# A nanobody against a YcfA-like protein

The target is a small YcfA-like protein from Actinomycetes. Its binding site runs from a pair of strands, through a long loop, onto a helix bearing several positive charges.

Target sequence: MGVNYPSMKSSDLLHILAHLGYIEDRRVGSHRRLKANGRPDLTFAFHDGQTVPPGLVRKILAKDVGLSEVEIREILK

Starting nanobody (VHH): QVQLVESGGGLVQAGGSLRLSCAASGFLVSNYDMYWYRQAPGKEREWVAAIYTDGGPLEYADSVKGRFTISRDNAKNTVYLQMNSLKPEDTAVYYCYVADLGGYWGQGTQVTVSA

Predicted starting complex, target first:
């Protein structure tokens, strides 16, 4: 059984990433770079309140961060 | 460098149709997931449609399902949004977006749907 990814606001996604230890270490215009110990760097160009579709939530959590399905289910619970 | 340029917006009566284009340069649209967003005055920028490289299903916001279709033409390096059965609430600036490569937005194209 796979993960059911929701859409969410960019602020909600950033909140999840903060829970994973991500901290914004640089911002140039709309581009934000996030870093976390033991996790890959992330770069985004999100506007506040932007809706993130399910496929993009999946890409960020599963591919960019590299979380397992178990970890993602726990976070999205 | 990465650039996205939207076109095809305009004024249209309710029930009408428009096709938006997003011409990309600096990358191939076949290689990256592509998105359409829109922003009405005083509102947050809202996701509309997504097309994925992994062959996954096209995705649409509930408010546009059945009326809008996203597609891409790799030979022209362009992504399209076909908008049918337009309603006044579809009035917004429409933006093309690539989440990869650090994230890039186009400058937008205005769509105005009159009653």
């Amino acid at each position: 059984m796979g993960v059911n990814y929701p859409s969410m606001k960019s602020s909600d996604l950033l909140h999840i990433l903060a829970h994973l230890g991500y901290i914004e270490d640089r911002r140039v215009g709309s581009h934000r770079r996030l870093k976390a110990n033991g996790r890959p760097d992330l770069t985004f160009a999100f506007h506040d309140g932007q809706t993130v579709p399910p496929g993009l939530v999946r890409k960020i959590l599963a591919k960019d961060v590299g979380l397992s399905e178990v970890e993602i289910r726990e976070i999205l619970k | 460098q990465v650039q996205l340029v939207e076109s095809g917006g305009g004024l249209v009566q309710a029930g009408g149709s428009l096709r938006l284009s997003c011409a990309a340069s600096g990358f191939l649209v076949s290689n990256y997931d592509m998105y359409w967003y829109r922003q009405a005055p005083g509102k947050e920028r809202e996701w509309v449609a997504a097309i994925y490289t992994d062959g996954g299903p096209l995705e649409y916001a509930d408010s546009v399902k059945g009326r809008f279709t996203i597609s891409r033409d790799n030979a022209k390096n362009t992504v399209y949004l076909q908008m049918n059965s337009l309603k006044p609430e579809d009035t917004a600036v429409y933006y093309c977006y690539v989440a990869d490569l650090g994230g890039y937005w186009g400058q937008g194209t205005q769509v105005t749907v009159s009653a």

Residues are numbered sequentially along each chain, without an antibody numbering scheme. On the target, H31, T43 and F44 lie in strands, A45 through P53 form the loop, and the helix presents P54, G55, L56, R58, K59 and K63. All structures and binding outcomes here come from prediction, and none from measurement.

Each round mutates the template, the best binder so far, and is compared with it. Mutations always refer to the binder, whose three variable loops are CDR1, CDR2 and CDR3.

## CDR3 beside the target's strands

Round 1 makes G103N and Y104I, and the variant is predicted to be looser than the template. In the starting binder, the G103 backbone hydrogen-bonds to target H31 while Y104 rests against that histidine. The variant has no reliable docked structure, so the contacts cannot say which mutation is responsible.

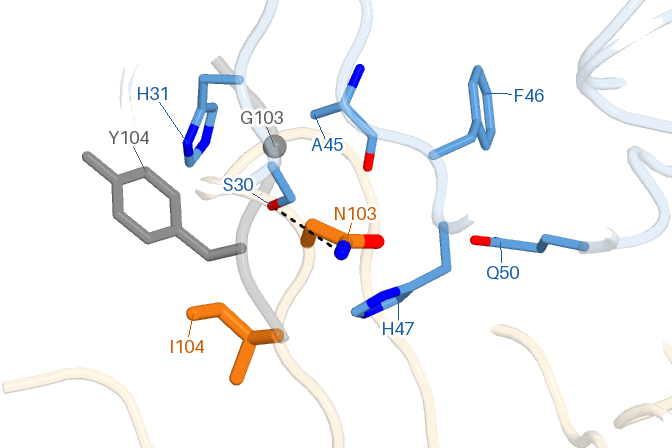
G103N and Y104I near target H31, A45 and F46, with old side chains gray, new ones orange and target residues blue. Only one of the repeated predictions is pictured each time, with dashes for its possible hydrogen bonds; the text counts only contacts that most of the models share.

Round 2 pairs G103S with Y104F, which seems to hurt predicted binding badly. The same contacts with target H31 are at stake, and again the complex cannot be modelled with confidence. Phenylalanine keeps the aromatic ring, so the cost may lie in the missing hydroxyl or the replaced glycine.

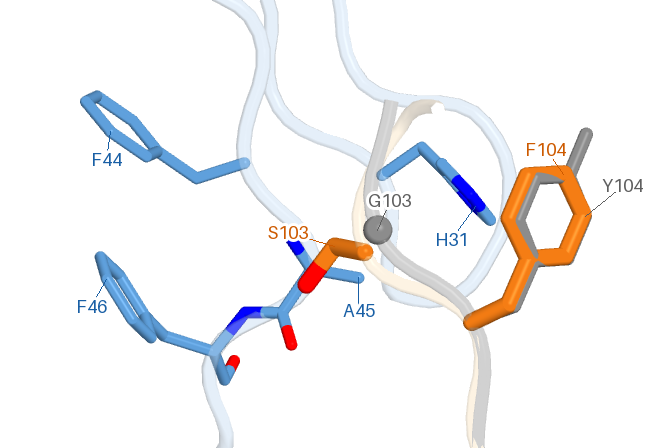
G103S and Y104F overlaid on the earlier design's pose, near target H31, F44 and F46.

For round 3's variant, Y97D, D100E, G102R and G103E, the modelled interface binds worse. In the template, Y97 lies against target F46, D100 forms a salt bridge with target K59, and both glycine backbones bond to target H31. No dependable pose emerges, though swapping a packing ring for a charge is one plausible liability.

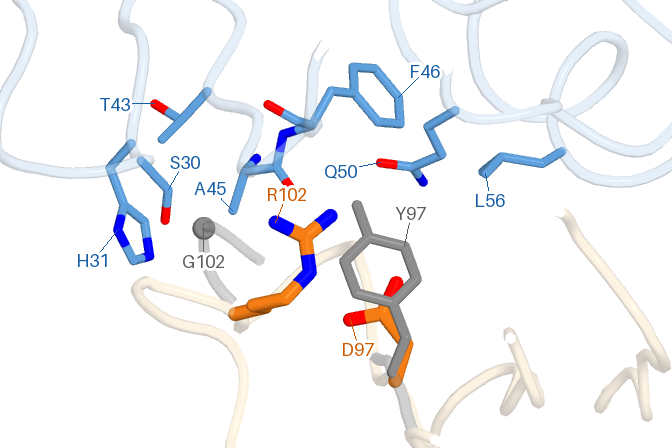
G102R and Y97D overlaid on the earlier design's pose, near target H31, A45 and F46.

With G102R and G103F in round 4, the binder is expected to hold the target far less tightly, and its placement is uncertain. Glycine permits close approaches and backbone angles that other residues resist, so two bulky replacements may keep CDR3 from bonding to target H31.

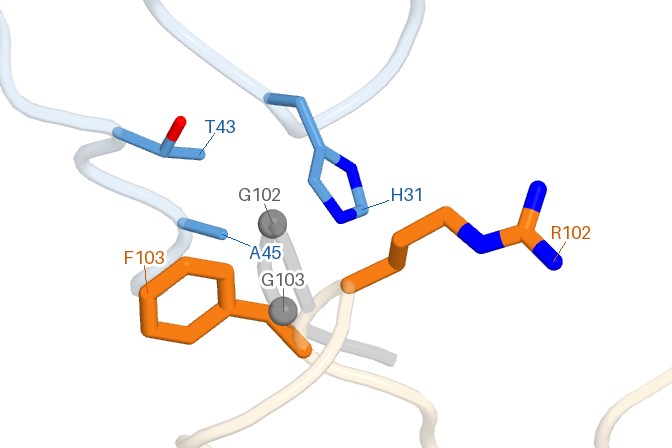
G103F and G102R near target H31, T43 and A45.

## CDR1 and CDR2 along the target's helix

Round 5 makes E59Y alone, and predicted affinity is severely compromised. The binder's E59 sits against target P54 and hydrogen-bonds to the backbone of target G55. A carboxylate suits the exposed amide groups at the start of a helix, and tyrosine may be a poor substitute, although the variant yields no trustworthy structure to check.

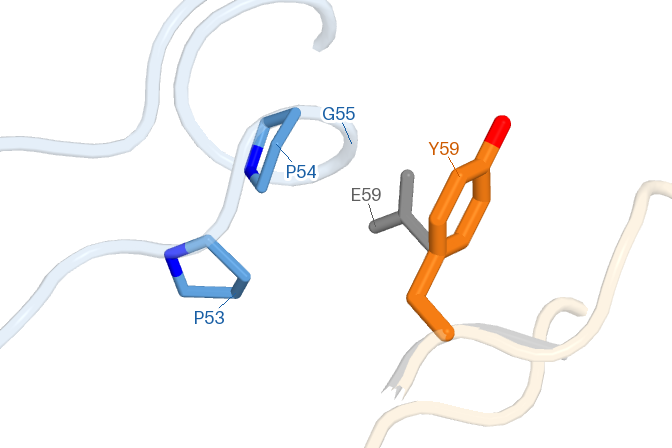
E59Y overlaid on the earlier design's pose, beside target P53, P54 and G55.

After Y35I and D54E in round 6, the binder is predicted to bind much more readily. Y35 touches target P53 and L56, while the smaller I35 keeps only P53. D54 pairs with target R58, while E54, one carbon longer, reaches both R58 and K63. The binder's framework W47 also gains contacts with target S7, T51 and V52, though its W105 loses a bond to target A45. Longer reach and closer seating may both contribute. The two mutations enter the template together.

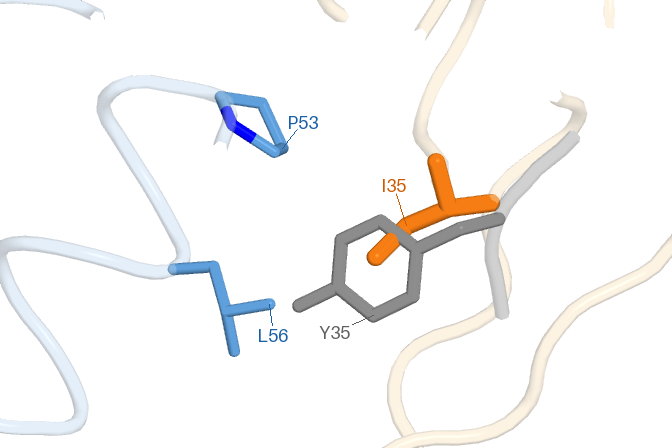
Y35I beside target P53 and L56.

Round 7 combines Y52K and G103R, giving a prediction far looser than the new template. The binder's Y52 lies on target G55 and bonds to its backbone, while G103 bonds to target H31. The variant docks unconvincingly, perhaps because it adds two positive charges near an already basic site.

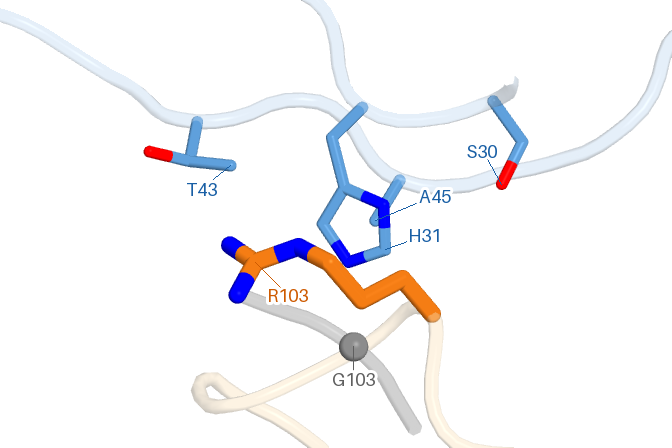
G103R overlaid on the earlier design's pose, near target H31, T43 and A45.

Round 8, I35L with Y97I, seems to damage predicted binding heavily. In the template, I35 touches target P53, and Y97 both contacts target F46 and bonds to the backbone of target A45. Leucine branches differently from isoleucine, and I97 has neither ring nor hydroxyl. Without a credible pose, their effects cannot be separated.

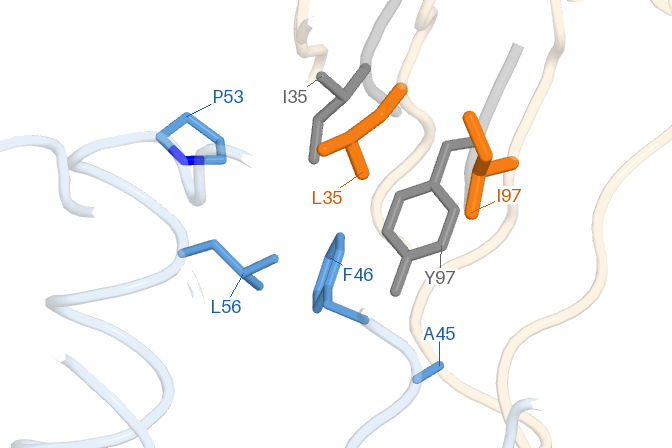
I35L and Y97I near target A45, F46, P53 and L56.

For the Y52I and G103S variant of round 9, the computed interface binds worse. I52 still covers target G55 but cannot hydrogen-bond to it, and S103 trades target H31 for contacts with target A45. The binder's D33 and T53 gain polar contacts with target K59, and its A50 meets target P53. These additions apparently do not make up for what is lost.

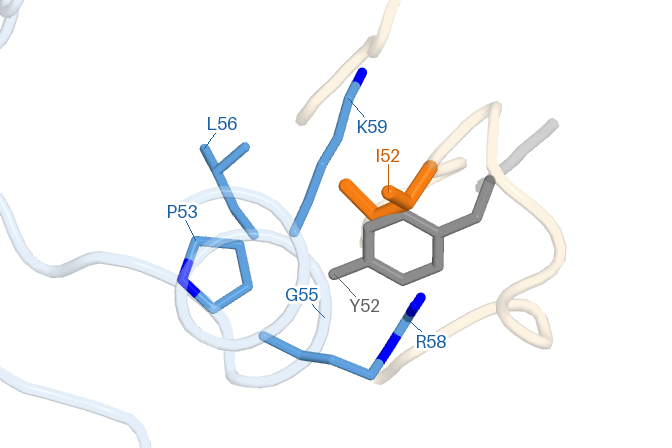
Y52I near target G55, L56 and K59.

## The hydrophobic patch and the basic rim

With A99Y in round 10, the binder appears in the model to bind more tightly. Alanine touches only target L56. Tyrosine spans target F46, L56 and I60 and hydrogen-bonds to the backbone of target T43, suggesting that it fills a nonpolar hollow while satisfying its hydroxyl. Y99 joins the template.

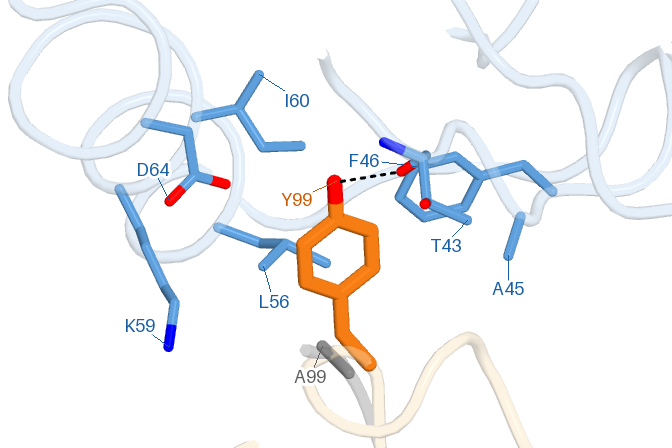
A99Y among target T43, F46, L56 and I60.

Round 11 introduces Y97I, D100Q, G102S and G103V, and predicted affinity falls. I97 no longer holds target A45 or F46, neutral Q100 gives up the salt bridge to target K59, and S102 and V103 only graze target H31. The binder's Y99 also loses its bond to target T43. Much of CDR3's grip loosens at once, so no single mutation can be blamed.

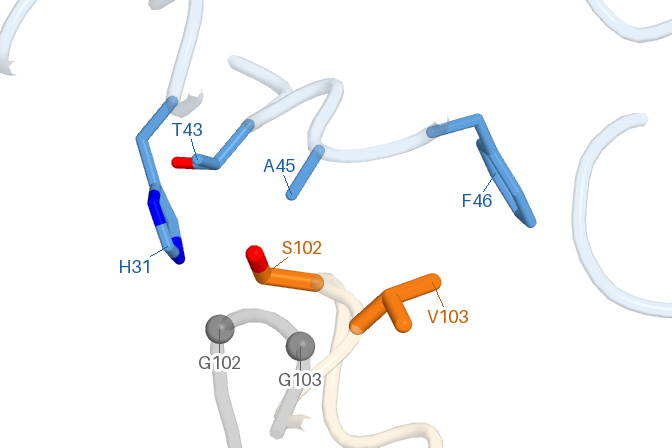
G103V and G102S near target H31, T43 and A45.

After G56D in round 12, the binder is expected to bind about as before. The glycine has no lasting contact, whereas the aspartate forms a salt bridge with target R58. An exposed ion pair may gain little over contact with water, and the template stays unchanged.

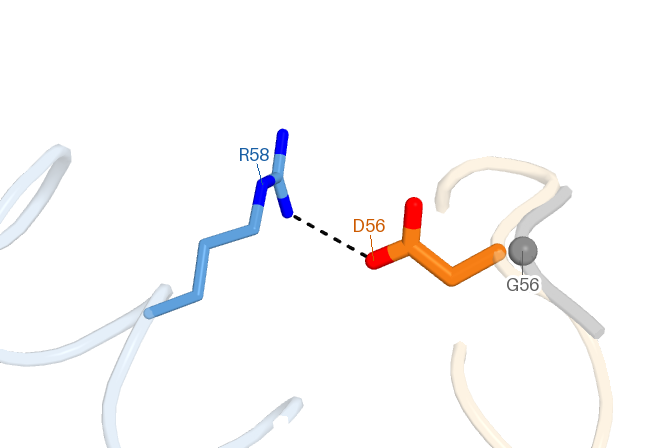
G56D beside target R58.

Round 13 makes L28T and D100E, a variant predicted to be practically indistinguishable from the template. Binder position 28 stays clear of the target with either residue. E100 preserves the salt bridge to target K59 and adds some packing against it, suggesting that either acid can serve. Neither mutation is kept.

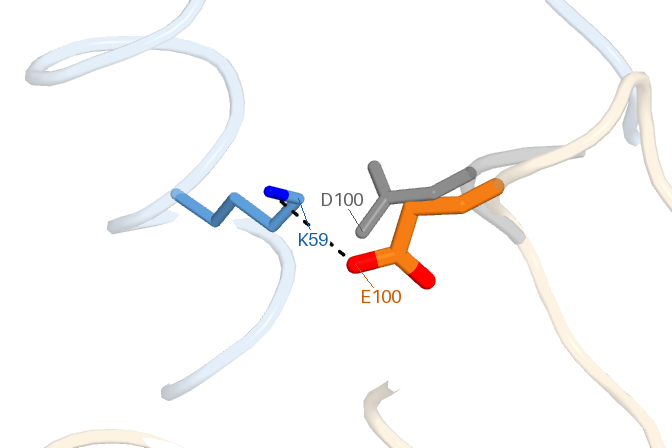
D100E beside target K59.

In round 14, D33N with Y99L seems to hurt predicted binding. L99 retains target F46, L56 and I60 but cannot bond to target T43, and the binder's I35 slips off target P53. Position 33 only brushes the helix before and after, but loses a negative charge near target K59. Either mutation could account for the decline.

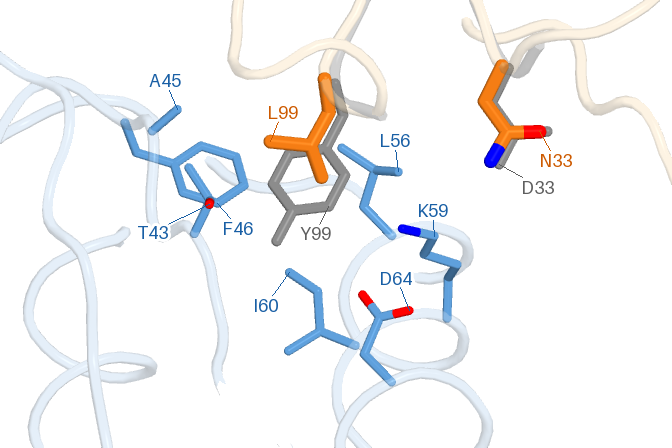
Y99L and D33N near target T43, F46, L56 and K59.

## The CDR2 turn and the wider interface

For round 15's variant, G55N with G56D, the modelled interface binds much the same. Neither binder position makes a steady contact before or after, and this time D56 forms no bridge to target R58. The turn seems tolerant of both mutations, but the template is retained.

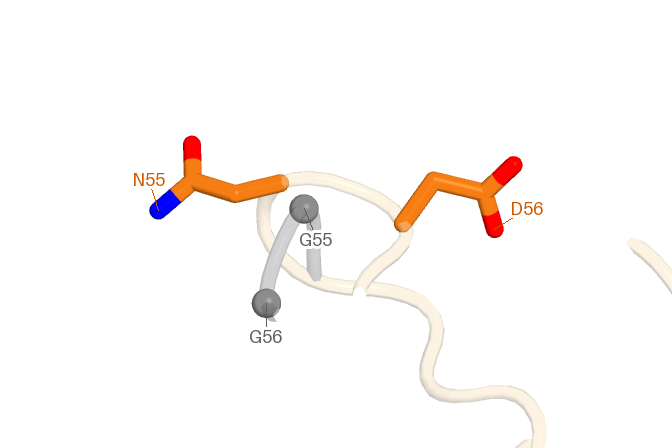
G55N and G56D, with no target residue close enough to be drawn.

With G55N, G56D, P57Y and Y99A in round 16, the binder is predicted to bind more tightly. None of the three CDR2 positions engages the target, before or after. A99 keeps only target L56, surrendering the tyrosine's other contacts, and the binder's Y97 loses its bond to target A45. Meanwhile, binder I35 gains target L56, E54 regains target R58, and the G102 backbone bonds to the backbone of target A45.

The mutated side chains' own contacts do not explain the gain. Comparison with round 15 points to P57Y, Y99A or their combination with the other two, perhaps through a shift in how the loops sit. All four mutations pass into the template.

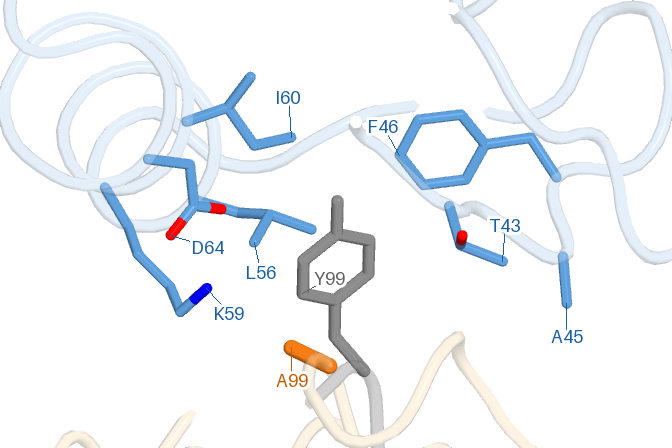
Y99A near target T43, F46, L56 and I60.

Round 17 makes I35T and G103T, and predicted affinity is sharply compromised. I35 lies firmly against target P53 and L56, which the smaller, polar threonine scarcely reaches. T103 exchanges the bond to target H31 for contacts with target A45 and H47. The framework shifts too, with binder R45 and W47 losing packing on target H47 and V52. Despite some new contacts, including binder E44 with target K9, the fit is apparently poorer.

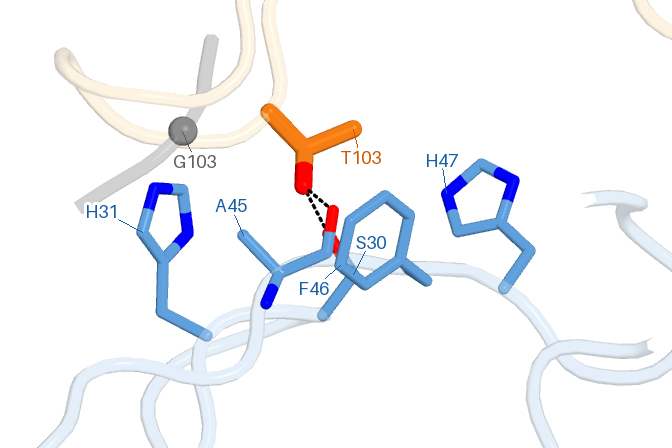
G103T near target H31, A45 and H47.

After Y104N in round 18, the binder is expected to bind far less readily. Y104 rests on target H31, whereas asparagine finds no stable partner. Binder I35, R45 and W47 also lose packing, although Y37 and E44 gain contacts. This lone mutation suggests that the tyrosine helps seat the whole binder.

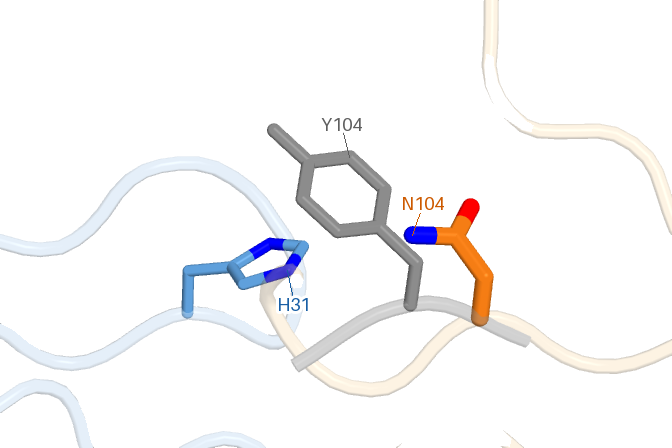
Y104N beside target H31.

## The assembled interface

The best design is that of round 16, carrying Y35I, D54E, G55N, G56D and P57Y, with position 99 back to alanine. Its interface is modelled with confidence, and it is predicted to bind far better than the starting nanobody.

Final sequence: QVQLVESGGGLVQAGGSLRLSCAASGFLVSNYDMIWYRQAPGKEREWVAAIYTENDYLEYADSVKGRFTISRDNAKNTVYLQMNSLKPEDTAVYYCYVADLGGYWGQGTQVTVSA

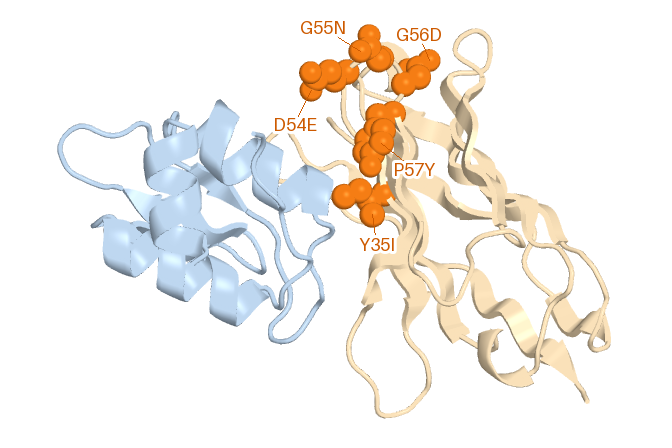
The final complex, with the target pale blue, the binder pale orange and side chains that differ from the start as orange spheres.

At target H31, the predictions favor the binder's G102, G103 and Y104, which offer two backbone hydrogen bonds and a tyrosine ring. Every variant replacing G103 fares worse, although each carries other mutations too. Along the target's loop, the binder's framework Y37, R45, W47 and W105 supply packing and hydrogen bonds, though none is tested by mutation.

At the start of the target's helix, the predictions favor binder I35 against P53 and L56, and binder Y52 and E59 bonding to the backbone of G55. Farther along they favor acids, with binder E54 reaching R58 and K63, and aspartate or glutamate at position 100 facing K59. Position 99 depends on context, since tyrosine helps in one template and alanine serves in the best.

The predictions argue against side chains on the CDR3 glycines, added positive charge, and replacing E59 or the tyrosines at 52, 97 and 104. Only E59 and Y104 among these are tested alone. An extra salt bridge at the rim does not by itself promise tighter predicted binding.